A two-helix minibinder against a bacterial DNA-binding protein

Target sequence: MNRAELQKLSRLRAREAKTLLDTGYFCGSYYLMGYAVECALKAVIARRTQRYDFPNKKLAIESHSHDLACLLRAAGLQEKFDLALRGAPELRNHWRQIWQWNGGWRYTLNVSEAQARDFHHACTDRKYGLLSWLKAYW

Starting binder sequence: HSPQEAIELAFEFARKLDEKFEEEAKSGGSDSDLEEFLAFHREFEQLIIEALVLLVAEAKREQREKQ

A model of the two together, with the target as the first chain:
Amino acid sequence: MNRAELQKLSRLRAREAKTLLDTGYFCGSYYLMGYAVECALKAVIARRTQRYDFPNKKLAIESHSHDLACLLRAAGLQEKFDLALRGAPELRNHWRQIWQWNGGWRYTLNVSEAQARDFHHACTDRKYGLLSWLKAYW
Amino acid sequence: HSPQEAIELAFEFARKLDEKFEEEAKSGGSDSDLEEFLAFHREFEQLIIEALVLLVAEAKREQREKQ
Repeated sequence: MNRAELQKLSRLRAREAKTLLDTGYFCGSYYLMGYAVECALKAVIARRTQRYDFPNKKLAIESHSHDLACLLRAAGLQEKFDLALRGAPELRNHWRQIWQWNGGWRYTLNVSEAQARDFHHACTDRKYGLLSWLKAYW
Repeated sequence: HSPQEAIELAFEFARKLDEKFEEEAKSGGSDSDLEEFLAFHREFEQLIIEALVLLVAEAKREQREKQ
């Protein structure tokens, strides 16, 4: 899947996550919202690969990971993200809610409405949402 | 099974699949074995996404019925 397709998919999954959230399907919303962030990170990786045509086996494996922290490293964004975290307590609070999504939690059935809403906000907030931050680089 | 029950069953299986993927990646199996496992994992994950998209369509019908 190319960069442009991943960007479109990220936006679509975020809208679908909102629909599920508003209709009470909280674990489905949680899954799709995290998937939208993953797609955005993969779009950045696709952009990076287009500029440098020498992927290695480790990068290929990390690109298929659902670990958002691993994907941030594979996207080459770690230093920029660390700097952004130091400068924005709100982004730190949002990341604290998001980073566990791929640590086996994306398939959790035990998602409350509050958890799903807070997660969606942590990703999509216009000023301090993780997805909003990623859109500068995708 | 209802769509929600089907998604719950798929999530349980997907968690087991993730655990197996992490084990295979860490053990350093052959490139062929790892690629075959990744292909299966992608296919199953696509089925979960398709099921969730169908749920979105149902959720949208529910919203229209309440207007």

The target is a bacterial DNA-binding protein, possibly a single domain of it, and the binder has 67 residues. Binder helix 1 lies against target Cys27, Tyr31 and the stretch from Arg106 to Leu109. Helix 2 runs from target His66 and Arg106, across Tyr31 and Tyr35, to a patch around Leu20, Thr23 and Tyr25. All structures and changes in binding are computed, not measured.

1. After F11L, the binder is predicted to hold the target far more loosely than the running best, here the starting design. Phe11, in helix 1, rests against target Cys27, Tyr31, Tyr107 and Leu109. The leucine variant has no reliable pose, so its contacts cannot be compared.

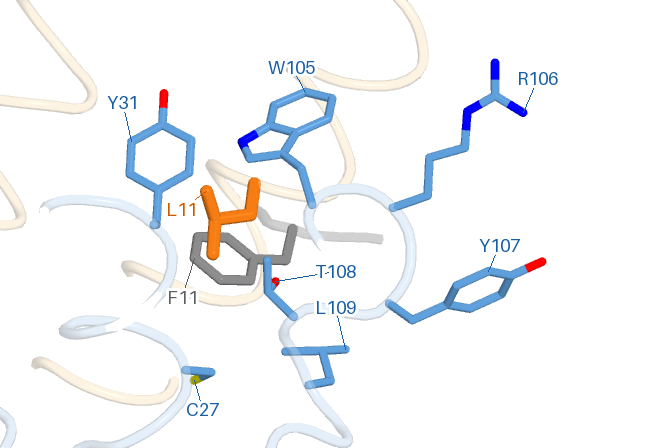
F11L near target Cys27, Tyr31, Tyr107 and Leu109, with the old side chain gray, the new one orange and target residues blue. Each close-up shows one of several predicted models, with close polar atoms joined by dashes; a bond that most other predictions lack is treated as absent in the text.

2. The F11W variant reduces predicted binding. Tryptophan keeps target Cys27 and Leu109 but trades Tyr31 and Tyr107 for Trp105, and binder Arg15 and Glu45 lose their hydrogen bonds to target Tyr107. The larger ring probably fits poorly between the tyrosines.

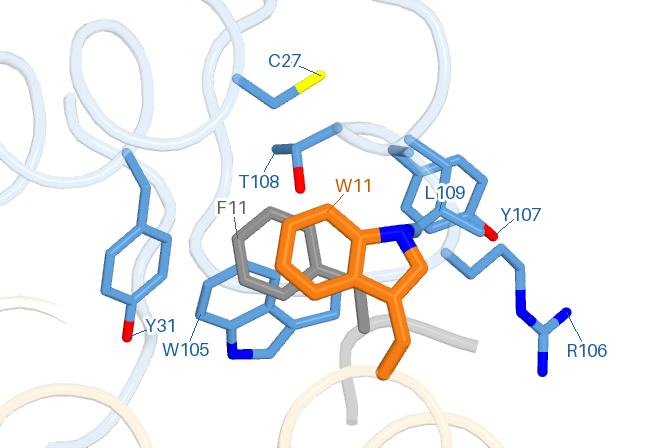
F11W with target Cys27, Tyr31, Trp105, Tyr107 and Leu109.

3. For A14G, the predicted change in binding is an increase. Ala14, in helix 1, sits against target Tyr107, which glycine only grazes. Binder Glu62 gains packing on target Tyr25, while binder Glu45 loses its hydrogen bond to target Tyr107. Removing the methyl group may give that ring room, although glycine usually costs helix stability. This variant becomes the running best.

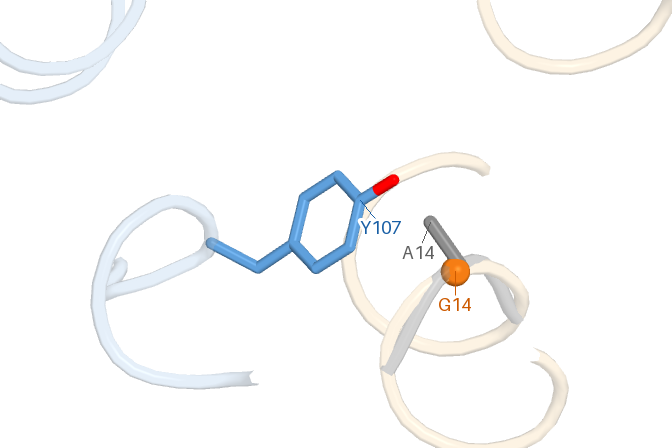
A14G beside target Tyr107.

4. With H41V, predicted binding stays about where it was. His41, in helix 2, only brushes target Arg106 and Tyr107, and valine makes no lasting contact, so little seems at stake. The replacement is not kept.

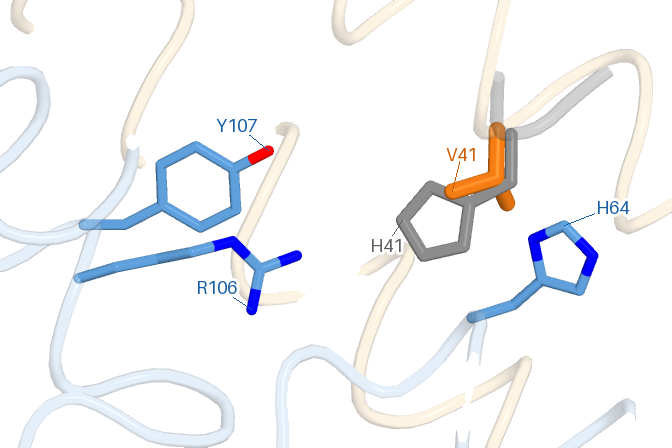
H41V with target His64, Arg106 and Tyr107.

5. The E45T change badly hurts predicted binding. Glu45, in helix 2, forms a hydrogen bond with target His66 and a salt bridge with Arg106. Short, uncharged threonine makes neither, and binder Phe11 and Arg15 lose their packing on target Tyr107. The acid probably helps hold this region in place.

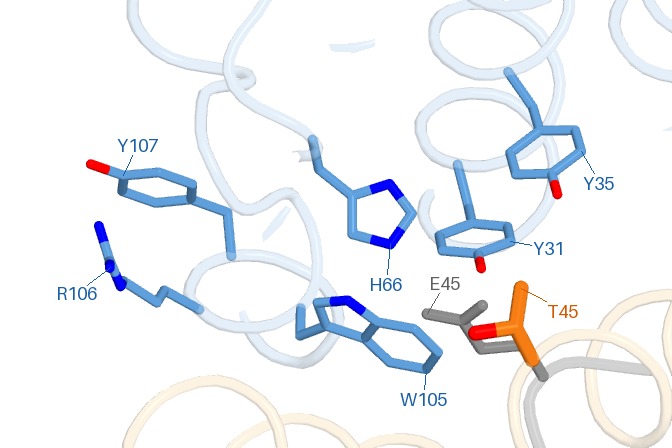
E45T with target Tyr31, His66, Trp105, Arg106 and Tyr107.

6. With L9A and K60R included, the binder is expected to track the running best closely. Position 9 stays off the target. Arg60, late in helix 2, forms a hydrogen bond with target Thr19, which lysine scarcely reaches, but the pair brings no net gain and is set aside.

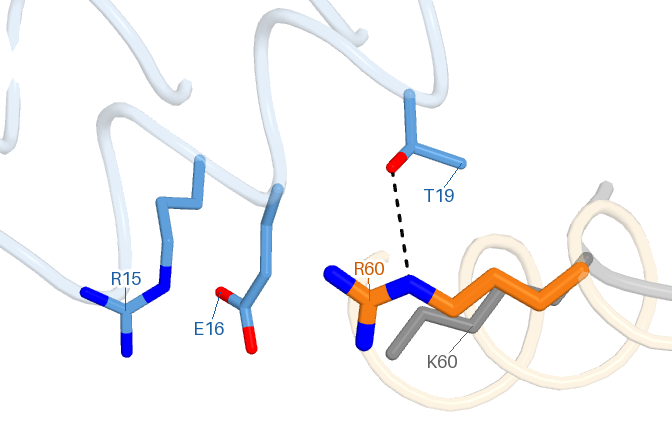
K60R with target Arg15, Glu16 and Thr19.

7. After F11L and L55H, the modelled binder holds on far more loosely than the running best. Leu11 retains the partners of phenylalanine here. Leu55, in helix 2, lies against target Leu20 and Tyr25, whereas the more polar histidine keeps only a faint contact with Leu20. Either replacement could contribute to the loss.

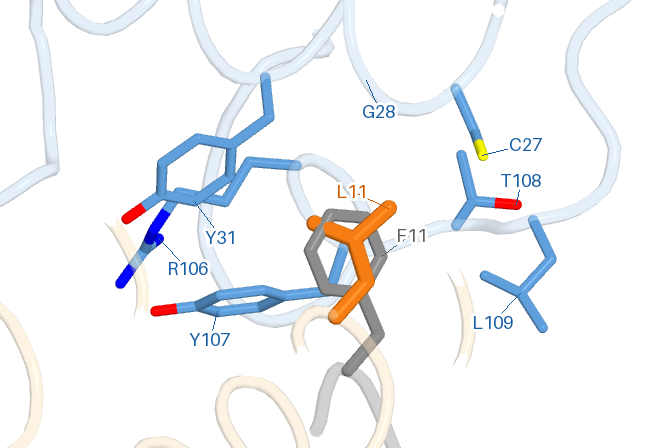
F11L with target Cys27, Tyr31, Tyr107 and Leu109.

8. The variant carrying F21Y and R42S reduces predicted binding. Neither ring at position 21 engages the target steadily. Arg42, in helix 2, leans on target His64, and the short serine loses that contact. This is a plausible cause, though the two effects are not separated.

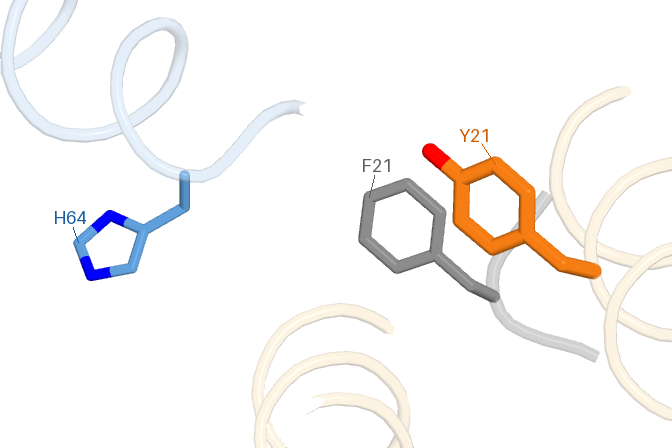
F21Y with target His64.

9. For F11L alone, now on the Gly14 background, the predicted change is a decrease. Leucine still meets target Tyr31, Tyr107 and Leu109 but misses Cys27. It probably fills this site less completely than a flat aromatic ring.

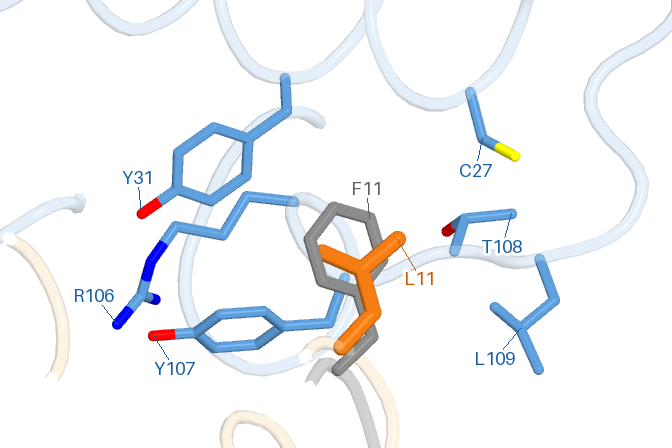
F11L with target Cys27, Tyr31, Tyr107 and Leu109.

10. With E8M and F21Y, predicted binding is about the same. Methionine lies against target Leu109 as Glu8 does in helix 1, and Tyr21 stays off the target. This contact apparently does not need a charge. Neither replacement is kept.

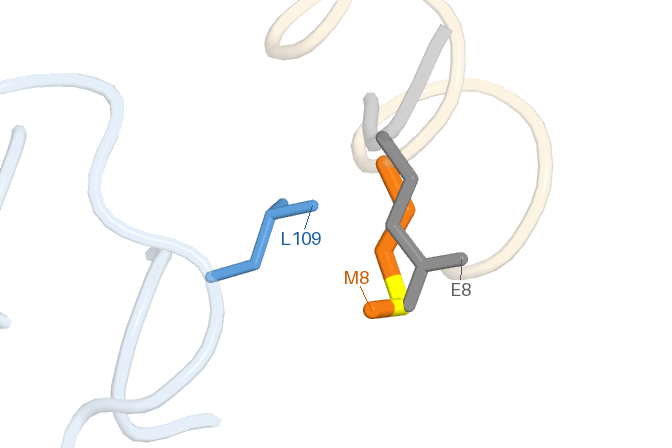
E8M beside target Leu109.

11. Together, I7A and E8D hurt predicted binding. Position 7, in helix 1, has no stable target contact before or after, and Asp8 still meets target Leu109. The contacts do not explain the loss.

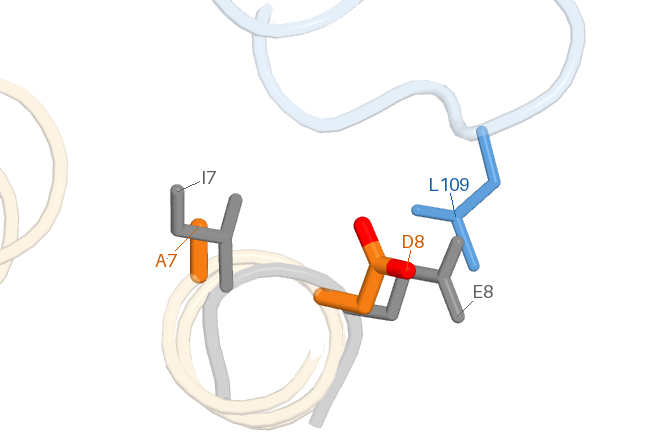
I7A and E8D with target Leu109.

12. With A59I and K60R included, the binder is expected to outbind the running best. Ala59, late in helix 2, touches target Thr23 and Tyr25. The larger isoleucine also reaches Thr19, to which binder Arg60 forms a hydrogen bond. Binder Pro3, Asp18 and Ile49 gain contacts, while Glu62 and Gln63 lose theirs. Since K60R with L9A is neutral in step 6, fuller packing by Ile59 is a likely contributor, though it is not tested alone. Both replacements enter the running best.

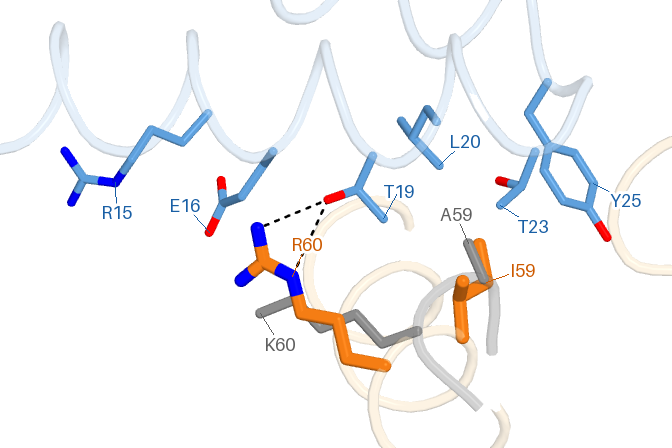
A59I and K60R with target Thr19, Leu20, Thr23 and Tyr25.

13. After Q4R and E8D, the binder is predicted to hold on more loosely than the running best. Arg4, early in helix 1, settles against target Tyr25, which glutamine only skims, but binder Pro3 loses that ring. The shorter Asp8 hardly reaches target Leu109, and binder Ile59 leaves target Thr19. These losses may outweigh the new contact.

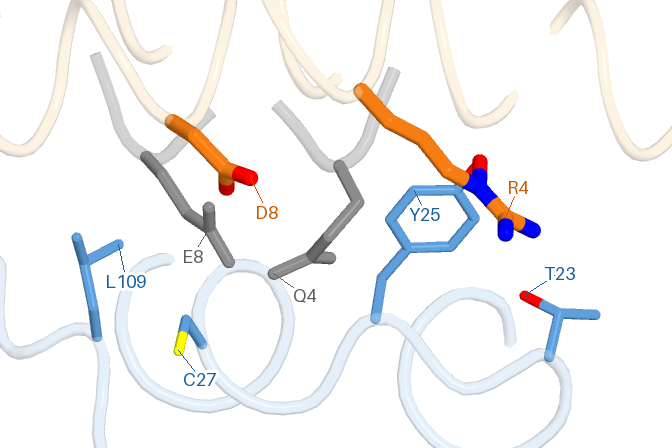
Q4R and E8D with target Thr23, Tyr25, Cys27 and Leu109.

14. The variant carrying F11T and R42Q reduces predicted binding. Of the target residues around binder Phe11, threonine keeps only Leu109, and Gln42 gives up a marginal contact with target His64. The binder shifts position, and its Pro3, Glu8 and Arg15 lose packing. Loss of the ring is the likelier cause, given the other results at position 11.

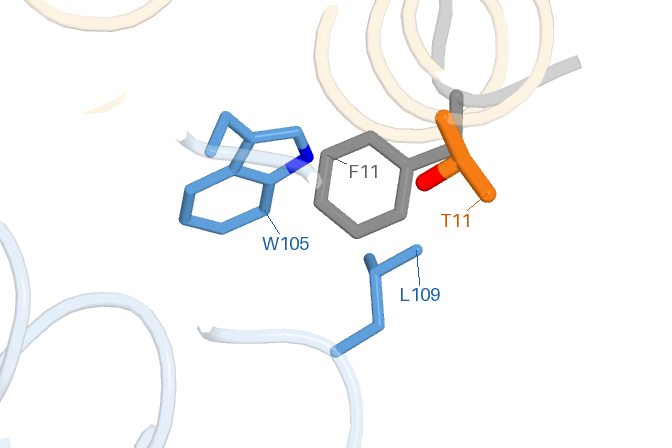
F11T with target Trp105 and Leu109, the old binder overlaid on the new pose.

15. For H41V with E45D, the predicted change is an increase. Val41 surrenders the hydrogen bond that His41 now makes to target His64. Asp45 keeps the salt bridge to target Arg106 and exchanges His66 for hydrogen bonds to Tyr31 and Tyr107. Binder Phe44 gains packing on target Tyr107, while binder Asp18 loses its salt bridge to target Arg106. The shorter acid seems well placed for the tyrosines, but the gain belongs to the pair, and both are carried forward.

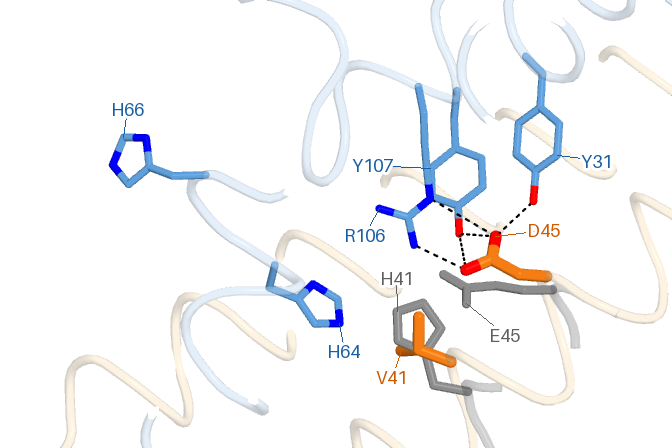
H41V and E45D with target Tyr31, His64, His66, Arg106 and Tyr107.

16. With Q4R and E8D on this new background, predicted binding stays roughly level. Arg4 again takes over target Tyr25 from binder Pro3, and adds a hydrogen bond to the backbone of target Gly24. Asp8 keeps target Leu109. These differences may explain the milder result than in step 13. The pair is not kept.

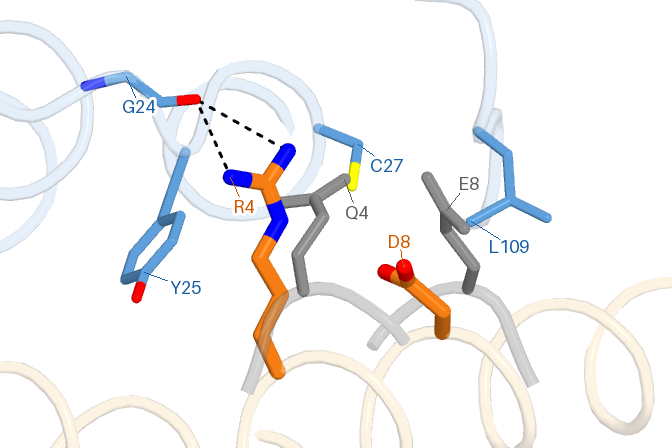
Q4R and E8D with target Gly24, Tyr25, Cys27 and Leu109.

17. The I48L change is neutral for predicted binding. Both side chains at this helix 2 position lie against target Tyr31 and Tyr107, suggesting that either branching pattern fits. Ile48 stays.

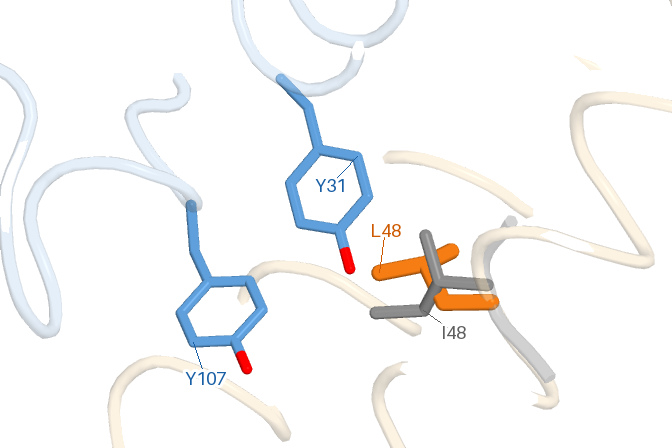
I48L with target Tyr31 and Tyr107.

18. With I7A alone, the binder is expected to underperform the running best by a wide margin. Ile7 only grazes target Tyr25 and Cys27, and alanine loses even that, while binder Gln4 replaces Pro3 against target Tyr25. Such small changes hardly account for the drop. Ile7 may support the binder's own fold, which would also fit step 11.

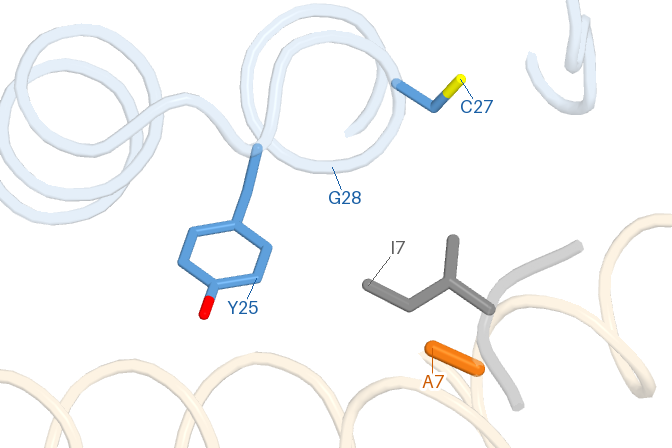
I7A with target Tyr25, Cys27 and Gly28.

19. After D45T, the modelled binder holds on far more loosely than the running best. Threonine rests on target Tyr31 and Trp105 but loses the salt bridge to Arg106 and the tyrosine hydrogen bonds. Binder Phe11 also leaves target Tyr107. As in step 5, nonpolar packing appears unable to stand in for the carboxylate.

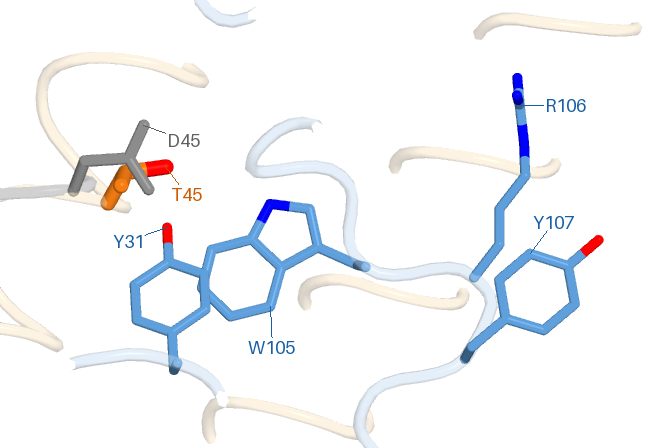
D45T with target Tyr31, Trp105, Arg106 and Tyr107.

The best design overall comes from step 15 and carries A14G, H41V, E45D, A59I and K60R. It is predicted to bind far better than the starting design, with a confidently modelled interface.

Final binder sequence: HSPQEAIELAFEFGRKLDEKFEEEAKSGGSDSDLEEFLAFVREFDQLIIEALVLLVAEIRREQREKQ

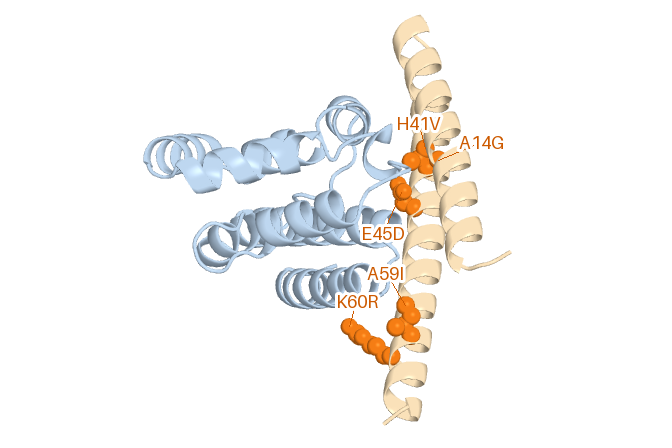
The whole final complex, with the target pale blue, the binder pale orange and side chains that differ from the start as orange spheres.

The predictions favor a binder organized around target Tyr31 and Tyr107. Phenylalanine suits binder position 11, where leucine, tryptophan and the threonine-bearing variant all fare worse. Position 45 calls for an acid facing target Arg106, and aspartate, accompanied by Val41, also forms hydrogen bonds with both tyrosines. Glycine is favored over alanine at position 14, and either isoleucine or leucine serves at 48.

Farther along helix 2, binder Ile49, Leu52, Leu55 and Val56 provide a nonpolar face for target Tyr35, Leu32, Leu20 and Tyr25, although only position 55 is varied, and never alone. The Ile59 and Arg60 pair extends the interface around target Thr19. The predictions argue against threonine at 45, against altering the ring at 11, and against trimming Ile7 to alanine, however little it touches the target.